An antibody Fv against a Macrococcus XRE family transcriptional regulator

The surface this antibody covers is a patch of helices and loops on an XRE family transcriptional regulator from Macrococcus. It mixes acidic and basic side chains with a few aromatic and aliphatic ones.

The target sequence is: MTDKDIVQAIKWHRENKEIKSQDVAEMLGHIPSKYSKIERGEQVITGLELVKIAEYFGMTVEELVRVPSRKR

The starting heavy and light variable domains are: VH: EVQLVESGGGLVQPGGSLRLSCAASGFTDDDFHMHWVRQAPGKGLEWVASINTDRDYTSYADSVKGRFTISADTSKNTAYLQMNSLRAEDTAVYYCARIDHRLRRPGVAIPAFAYWGQGTLVTVSS VL: DIQMTQSPSSLSASVGDRVTITCRASQSVGRNLAWYQQKPGKAPKLLIYSASYLLSGVPSRFSGSRSGTDFTLTISSLQPEDFATYYCQQDYPYRTFGQGTKVEIK

Every structure and outcome here is a computer's prediction, and none comes from an experiment. Numbering is sequential along each chain. Antibody residues are marked heavy or light, and unmarked residues are the target's. Each design is made from, and compared with, the best so far, called the incumbent.

Do light S28D and light R95H together weaken predicted binding? Yes, they do. In the incumbent, light Ser28 in CDR-L1 hydrogen-bonds to Glu63, and light Arg95 in CDR-L3 to the backbone of Asn16. The mutant cannot be placed reliably on the target. Aspartate may repel Glu63 and histidine may be too short to reach Asn16, but either mutation could be responsible.

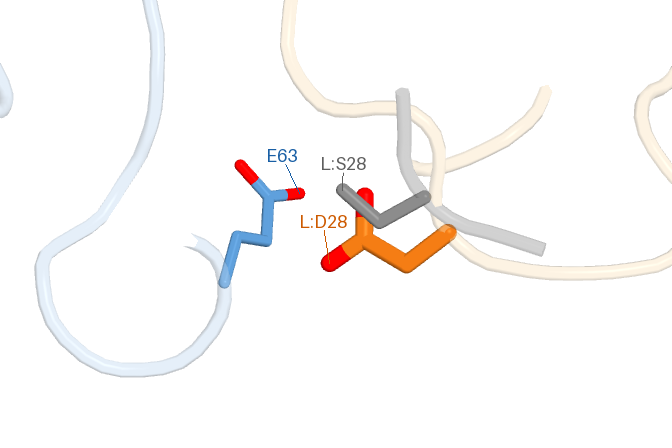
Light S28D near target Glu63, with the old side chain gray, the new one orange and target residues blue. Throughout, dashed lines are the polar contacts of just the one model drawn; the discussion ignores those that don't recur across predictions.

Is any binding benefit expected from heavy H101W with heavy A109K? None, the pair is a predicted liability. Both positions lie in CDR-H3. Heavy His101 rests against Glu18 and Lys20 and hydrogen-bonds to the Glu18 backbone. Heavy Ala109 lies against Ile19 and Tyr56, sharing a backbone hydrogen bond with the latter. The mutant has no dependable pose, so crowding by the larger side chains is only a guess.

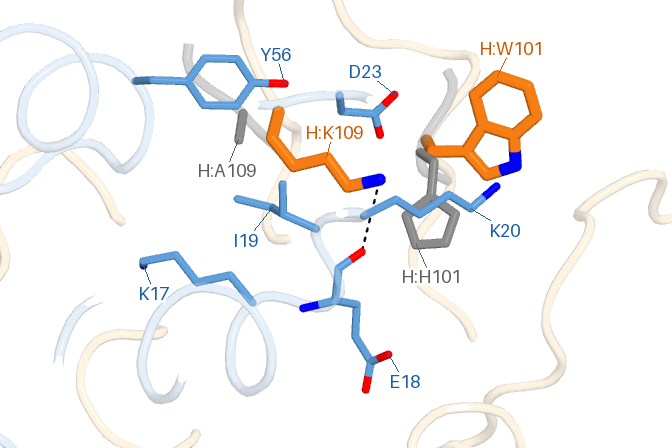
Heavy A109K and H101W among target Lys17, Glu18, Ile19, Lys20, Asp23 and Tyr56.

Hypothetically, would heavy N52T with heavy H101W make this antibody worse or better at binding? Worse, by prediction. Heavy Asn52 in CDR-H2 hydrogen-bonds to Glu18, so both mutations disturb partners of the same glutamate. Again no trustworthy pose emerges. Tryptophan at heavy 101 now falls under suspicion, although neither design tests it alone.

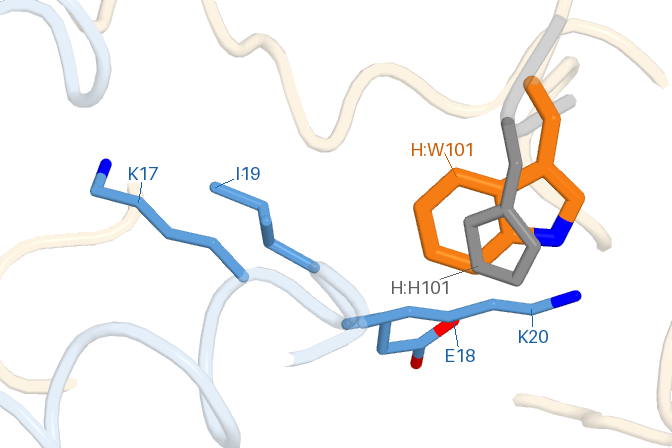
Heavy H101W beside target Lys17, Glu18, Ile19 and Lys20.

How would you rate heavy R55K as a modification to binding? Neutral, most likely, in the model. Heavy Arg55 in CDR-H2 touches Glu15 and Glu18, forms a salt bridge with Glu18 and hydrogen-bonds to the Ile19 backbone, but sits near the like charge of Arg14. Lysine keeps the salt bridge and the Glu15 contact while shedding the rest, good and bad. A positive charge seems sufficient, and the incumbent stays.

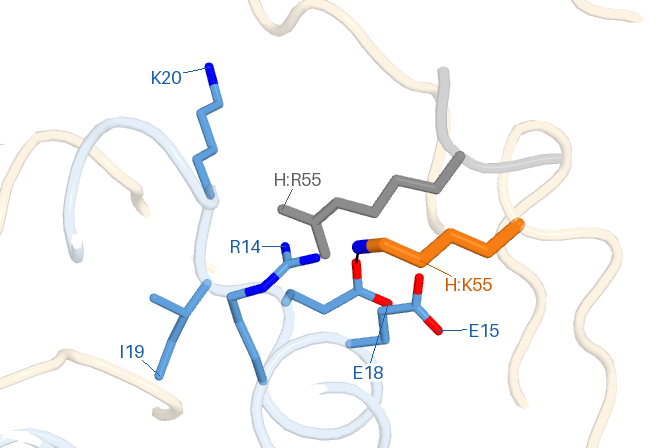
Heavy R55K with target Arg14, Glu15, Glu18, Ile19 and Lys20.

Do heavy H101E and light Y94Q make the antibody–target association less stable? Yes, it is predicted to become less stable. Light Tyr94 in CDR-L3 lies against Trp12, Arg70 and Lys71, and glutamine offers no comparable flat surface. Glutamate at heavy 101 would put a negative charge beside Glu18. Either could matter, but the mutant's placement is too uncertain to read.

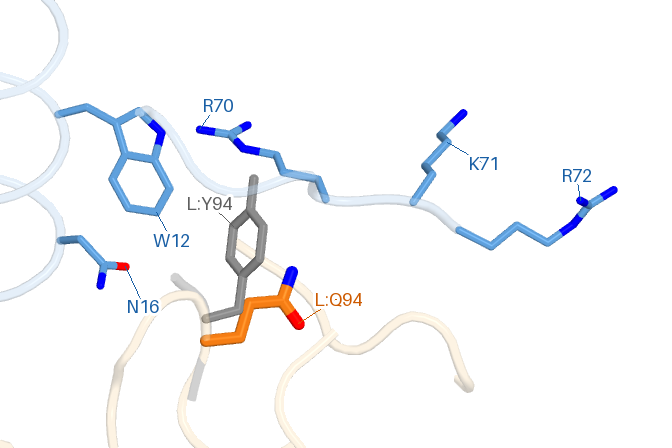
Light Y94Q near target Trp12, Asn16, Arg70, Lys71 and Arg72.

Does heavy A109V weaken binding? No, predicted binding looks unaffected. Valine gives up alanine's contacts with Ile19 and Tyr56 and only grazes Lys17 and Phe57. Heavy Asp29 loses its salt bridge to Lys20, and heavy His35 replaces heavy Asn52 in hydrogen-bonding to Glu18. The interface appears to rearrange around the branched side chain without net gain, so alanine remains.

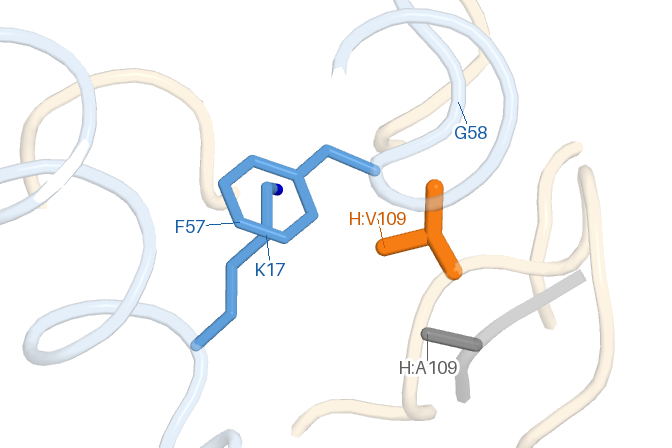
Heavy A109V near target Lys17, Phe57 and Gly58, with the old binder laid onto the new pose.

Is there any binding benefit from heavy H33Y with heavy L103R? Yes, a predicted benefit. In CDR-H1, tyrosine lies against Glu18 just as histidine does. In CDR-H3, heavy Leu103 has no lasting contact, whereas arginine reaches Glu26 and forms a salt bridge. Nearby, heavy Arg55 switches its salt bridge from Glu18 to Glu15, heavy His35 takes over the Glu18 hydrogen bond from heavy Asn52, and heavy Arg104 lets go of Asp23. The new charge pair is a plausible cause, though the mutations are not separated. Both enter the incumbent.

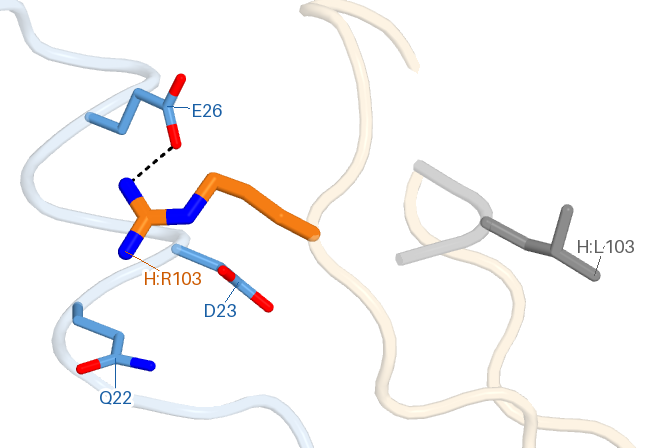
Heavy L103R facing target Gln22, Asp23 and Glu26, with the old binder laid onto the new pose.

Would heavy R55K with heavy A109W make the antibody worse or better at binding? Worse, the model suggests. Lysine still touches Glu15 but loses the salt bridge and sits near Arg14. Tryptophan lies against Glu18 and Ile19, abandoning Tyr56. The light chain gains hydrogen bonds to Gly58 and Glu63, while the heavy chain loses contacts with Lys17 and Lys20. R55K alone is harmless in the starting design, which points toward tryptophan's bulk, but lysine behaves differently here and may share the blame.

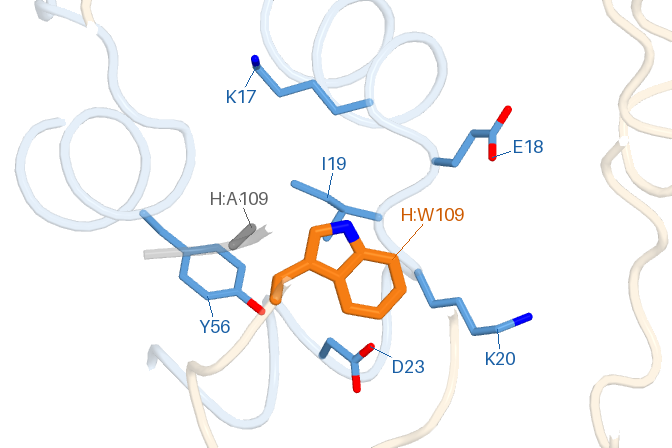
Heavy A109W among target Lys17, Glu18, Ile19, Lys20, Asp23 and Tyr56.

How does heavy R103Y with light Y94S rate as a modification to binding? Very harmful, most likely, with a large predicted drop. Tyrosine cannot reproduce the salt bridge from heavy Arg103 to Glu26, and serine removes the ring of light Tyr94, which in this incumbent leans on Arg72. No reliable pose results. Weakening two separate parts of the interface at once may explain the size of the loss.

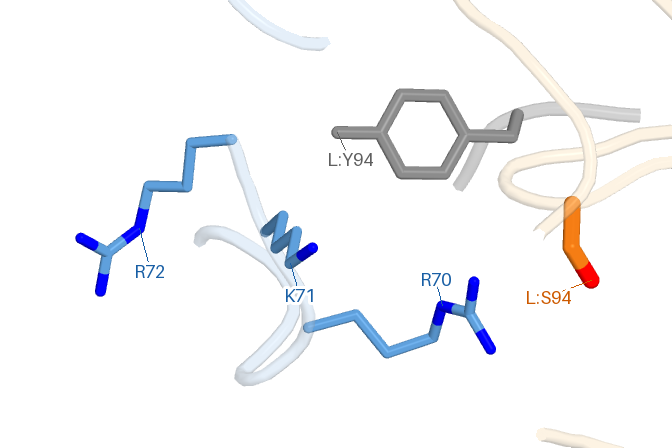
Light Y94S near target Arg70, Lys71 and Arg72.

Do heavy D29E and light Y94D make the association less stable? Yes, the modelled association is less stable. In CDR-H1, glutamate preserves the salt bridge to Lys20, although heavy His101 loses touch with that lysine. Aspartate at light 94 drops the Arg72 contact and finds no consistent partner, despite the basic residues nearby. The missing ring is the likelier cause, suggesting that an opposite charge is no substitute for tyrosine's broad surface.

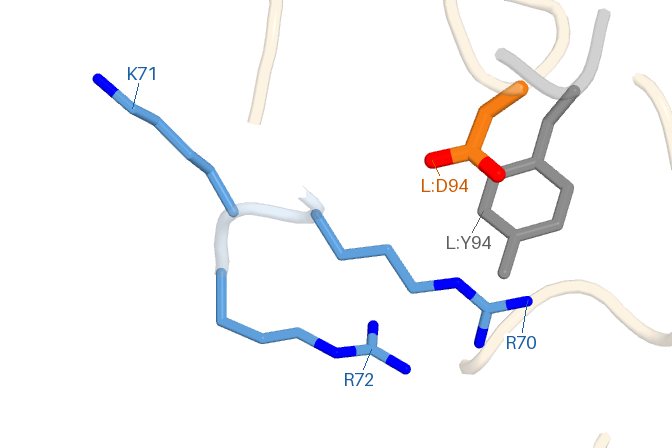
Light Y94D beside target Arg70, Lys71 and Arg72.

Does light D91Y weaken predicted binding? No, it strengthens it. Light Asp91 in CDR-L3 has a salt bridge to Lys17 and a main-chain hydrogen bond to Asn16. Tyrosine gives these up and bonds to Lys17 through its own main chain. Light Tyr92 leaves Pro68, but CDR-L1 gains hydrogen bonds from light Ser28 to Glu63, light Arg31 to the Gly58 backbone and light Asn32 to the Phe57 backbone. Better seating of that loop may outweigh the salt bridge. This design becomes the incumbent.

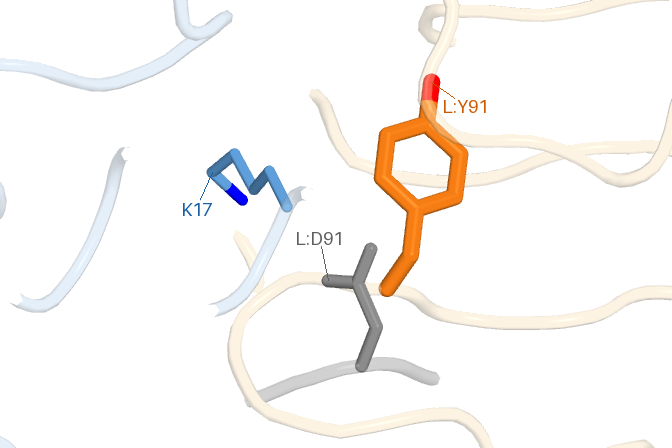
Light D91Y next to target Lys17.

Is any binding benefit expected from heavy A109P with light P93A? Yes, a large predicted benefit. Proline keeps the contacts with Ile19 and Tyr56 but loses the backbone hydrogen bond. Alanine in CDR-L3 keeps Pro68 and releases Trp12. Light Ser28 now nestles against Glu63, and the main chains of light Gly30 and light Tyr91 bond to Glu63 and Asn16 respectively. Heavy His101 loses its Lys20 contact, and light Tyr92 its bond to Lys17. Stiffening one loop or freeing the other might improve the fit, but the contacts do not say which. Both mutations are carried forward.

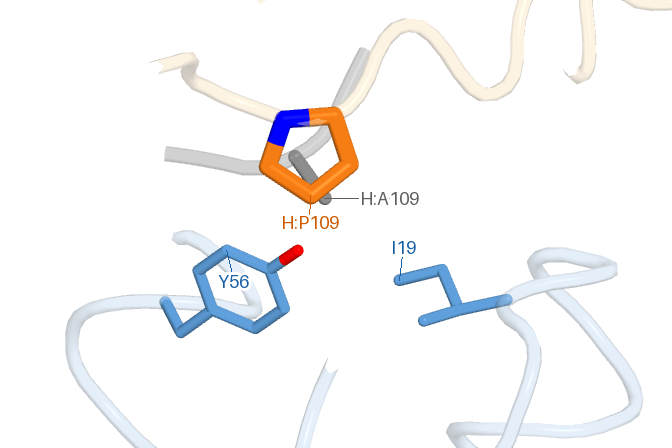
Heavy A109P against target Ile19 and Tyr56.

Would heavy H101Q make the antibody worse or better at binding? Neither, as far as the model can tell. Histidine here touches Glu18 and hydrogen-bonds to it, while glutamine bonds to its backbone instead. A medium-sized, uncharged hydrogen-bond donor seems adequate, which fits the poorer showing of the designs containing tryptophan or glutamate. The incumbent keeps histidine.

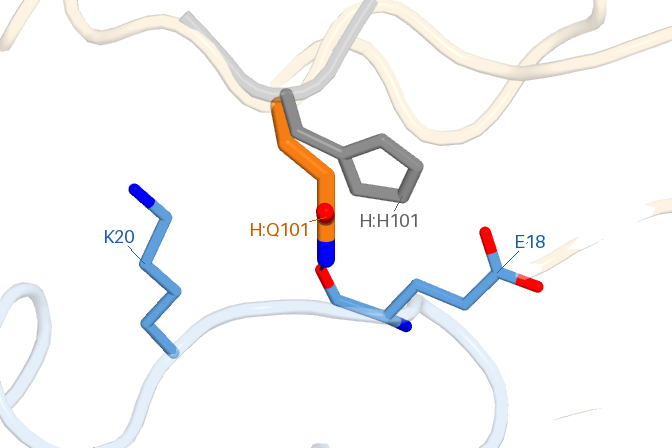
Heavy H101Q near target Glu18 and Lys20.

How would you rate heavy P109T? Most likely neutral for predicted binding. Threonine holds Ile19 but not Tyr56, which gains a hydrogen bond from the heavy Gly107 main chain. Heavy Lys65 bonds to the Lys71 backbone, while light Asp1 and light Tyr94 lose contacts with Arg70. Proline stays, though its rigid ring appears dispensable.

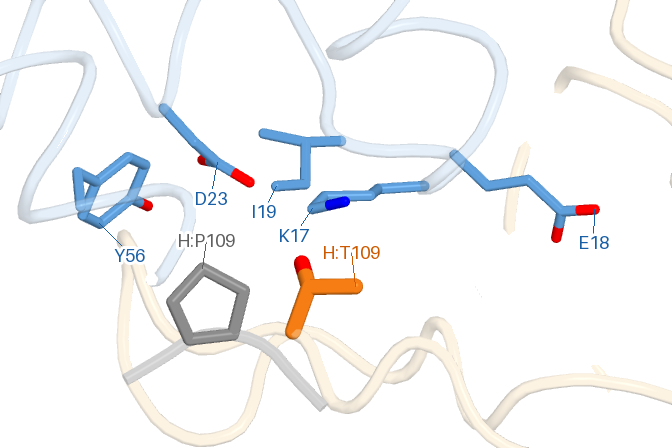
Heavy P109T with target Lys17, Glu18, Ile19, Asp23 and Tyr56.

Does light G30M make the association less stable? Yes, it is predicted to be far less stable. Light Gly30 in CDR-L1 comes close enough to hydrogen-bond to Glu63 through its main chain. Methionine replaces that bond with side-chain contact against Thr60 and Glu63. Salt bridges from heavy Arg55 to Glu15 and light Asp1 to Arg70 disappear, and heavy Val108 takes the place of heavy Pro109 against Tyr56. Such distant changes suggest that the added bulk shifts the whole antibody.

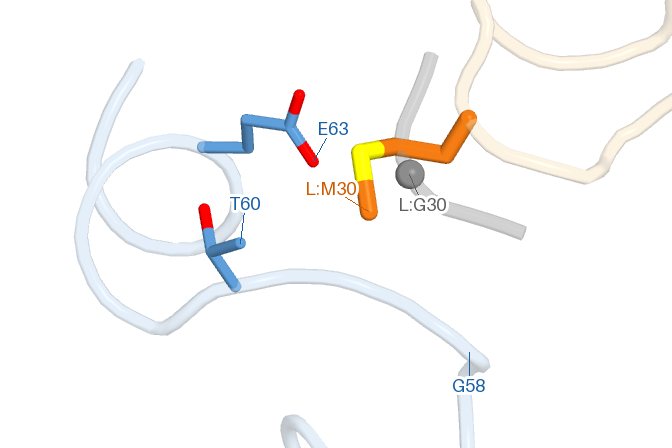
Light G30M near target Gly58, Thr60 and Glu63.

Do heavy Y33F and light Y92F weaken binding? No, predicted binding looks unaffected. Each mutation removes a hydroxyl. Heavy Phe33 still lies against Glu18, and light Phe92 in CDR-L3 still covers His13, Met59 and Glu63 and bonds to Asn16 through its main chain. Its hydrogen bond to the Glu63 backbone goes, as do links from light Asp1 to Arg70, light Gly30 to Glu63 and light Tyr91 to Lys17. The rings seem to matter more than the hydroxyls. The incumbent is unchanged.

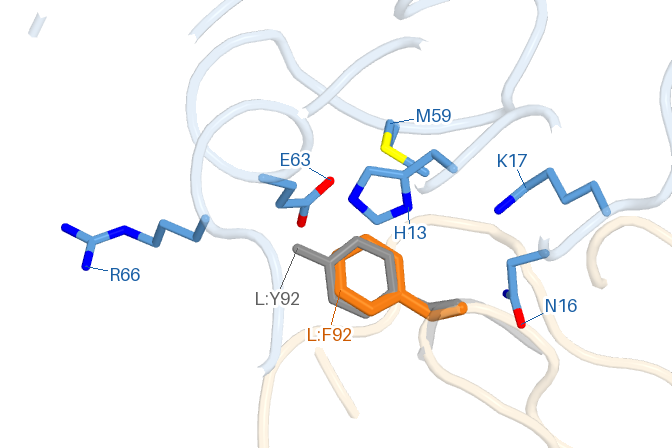
Light Y92F among target His13, Asn16, Lys17, Met59, Glu63 and Arg66.

Is there any binding benefit from heavy R103K? No benefit and no harm are predicted. Arginine in this incumbent forms salt bridges with both Asp23 and Glu26, whereas lysine reaches only Glu26. A positive charge at Glu26 appears to be enough, and arginine is retained.

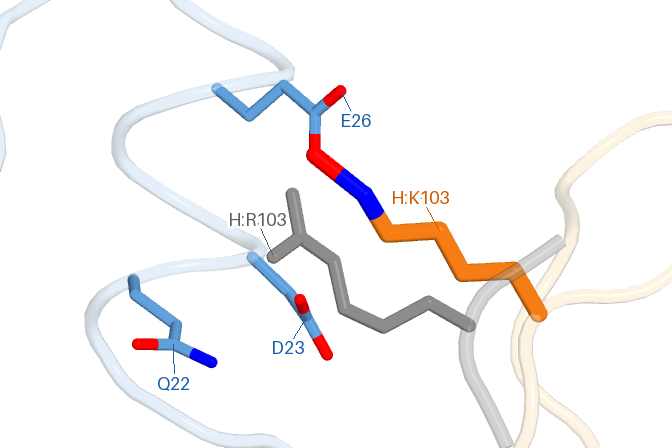
Heavy R103K facing target Gln22, Asp23 and Glu26.

The best design overall carries heavy H33Y, L103R and A109P with light D91Y and P93A. It is predicted to bind far better than the start, with a confidently modelled interface.

Its sequences are: VH: EVQLVESGGGLVQPGGSLRLSCAASGFTDDDFYMHWVRQAPGKGLEWVASINTDRDYTSYADSVKGRFTISADTSKNTAYLQMNSLRAEDTAVYYCARIDHRRRRPGVPIPAFAYWGQGTLVTVSS VL: DIQMTQSPSSLSASVGDRVTITCRASQSVGRNLAWYQQKPGKAPKLLIYSASYLLSGVPSRFSGSRSGTDFTLTISSLQPEDFATYYCQQYYAYRTFGQGTKVEIK

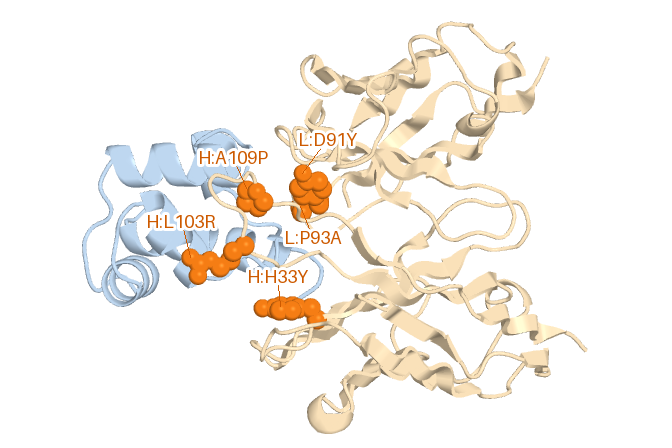
The whole final complex, with the target pale blue, the binder pale orange and side chains that differ from the start as orange spheres.

On the heavy side, the predictions favor positive charge toward the target's acidic helices: arginine or lysine at heavy 103 for Glu26, supported by heavy Arg105, and heavy Arg55 for Glu15. Glu18 suits an aromatic ring at heavy 33, contact from heavy Ile99, and hydrogen bonds from heavy His35 and a histidine or glutamine at heavy 101. Heavy 109, near Ile19 and Tyr56, accepts compact residues such as alanine, valine, proline or threonine.

On the light side, they favor an aromatic ring at light 92 over His13, Met59 and Glu63, and tyrosine at light 94 near Trp12 and Arg70. Light 91 does better with tyrosine than aspartate, and alanine at light 93 accompanies the largest gain. Light Ser28 and Gly30 lie close to Glu63, and many of this chain's hydrogen bonds involve backbone atoms, so a close fit seems important.

The clearest thing to avoid is bulk at light 30. On the weaker evidence of paired mutations, the predictions also disfavor tryptophan or glutamate at heavy 101, tryptophan or lysine at heavy 109, aspartate at light 28, and loss of the positive charge at heavy 103 or the ring at light 94.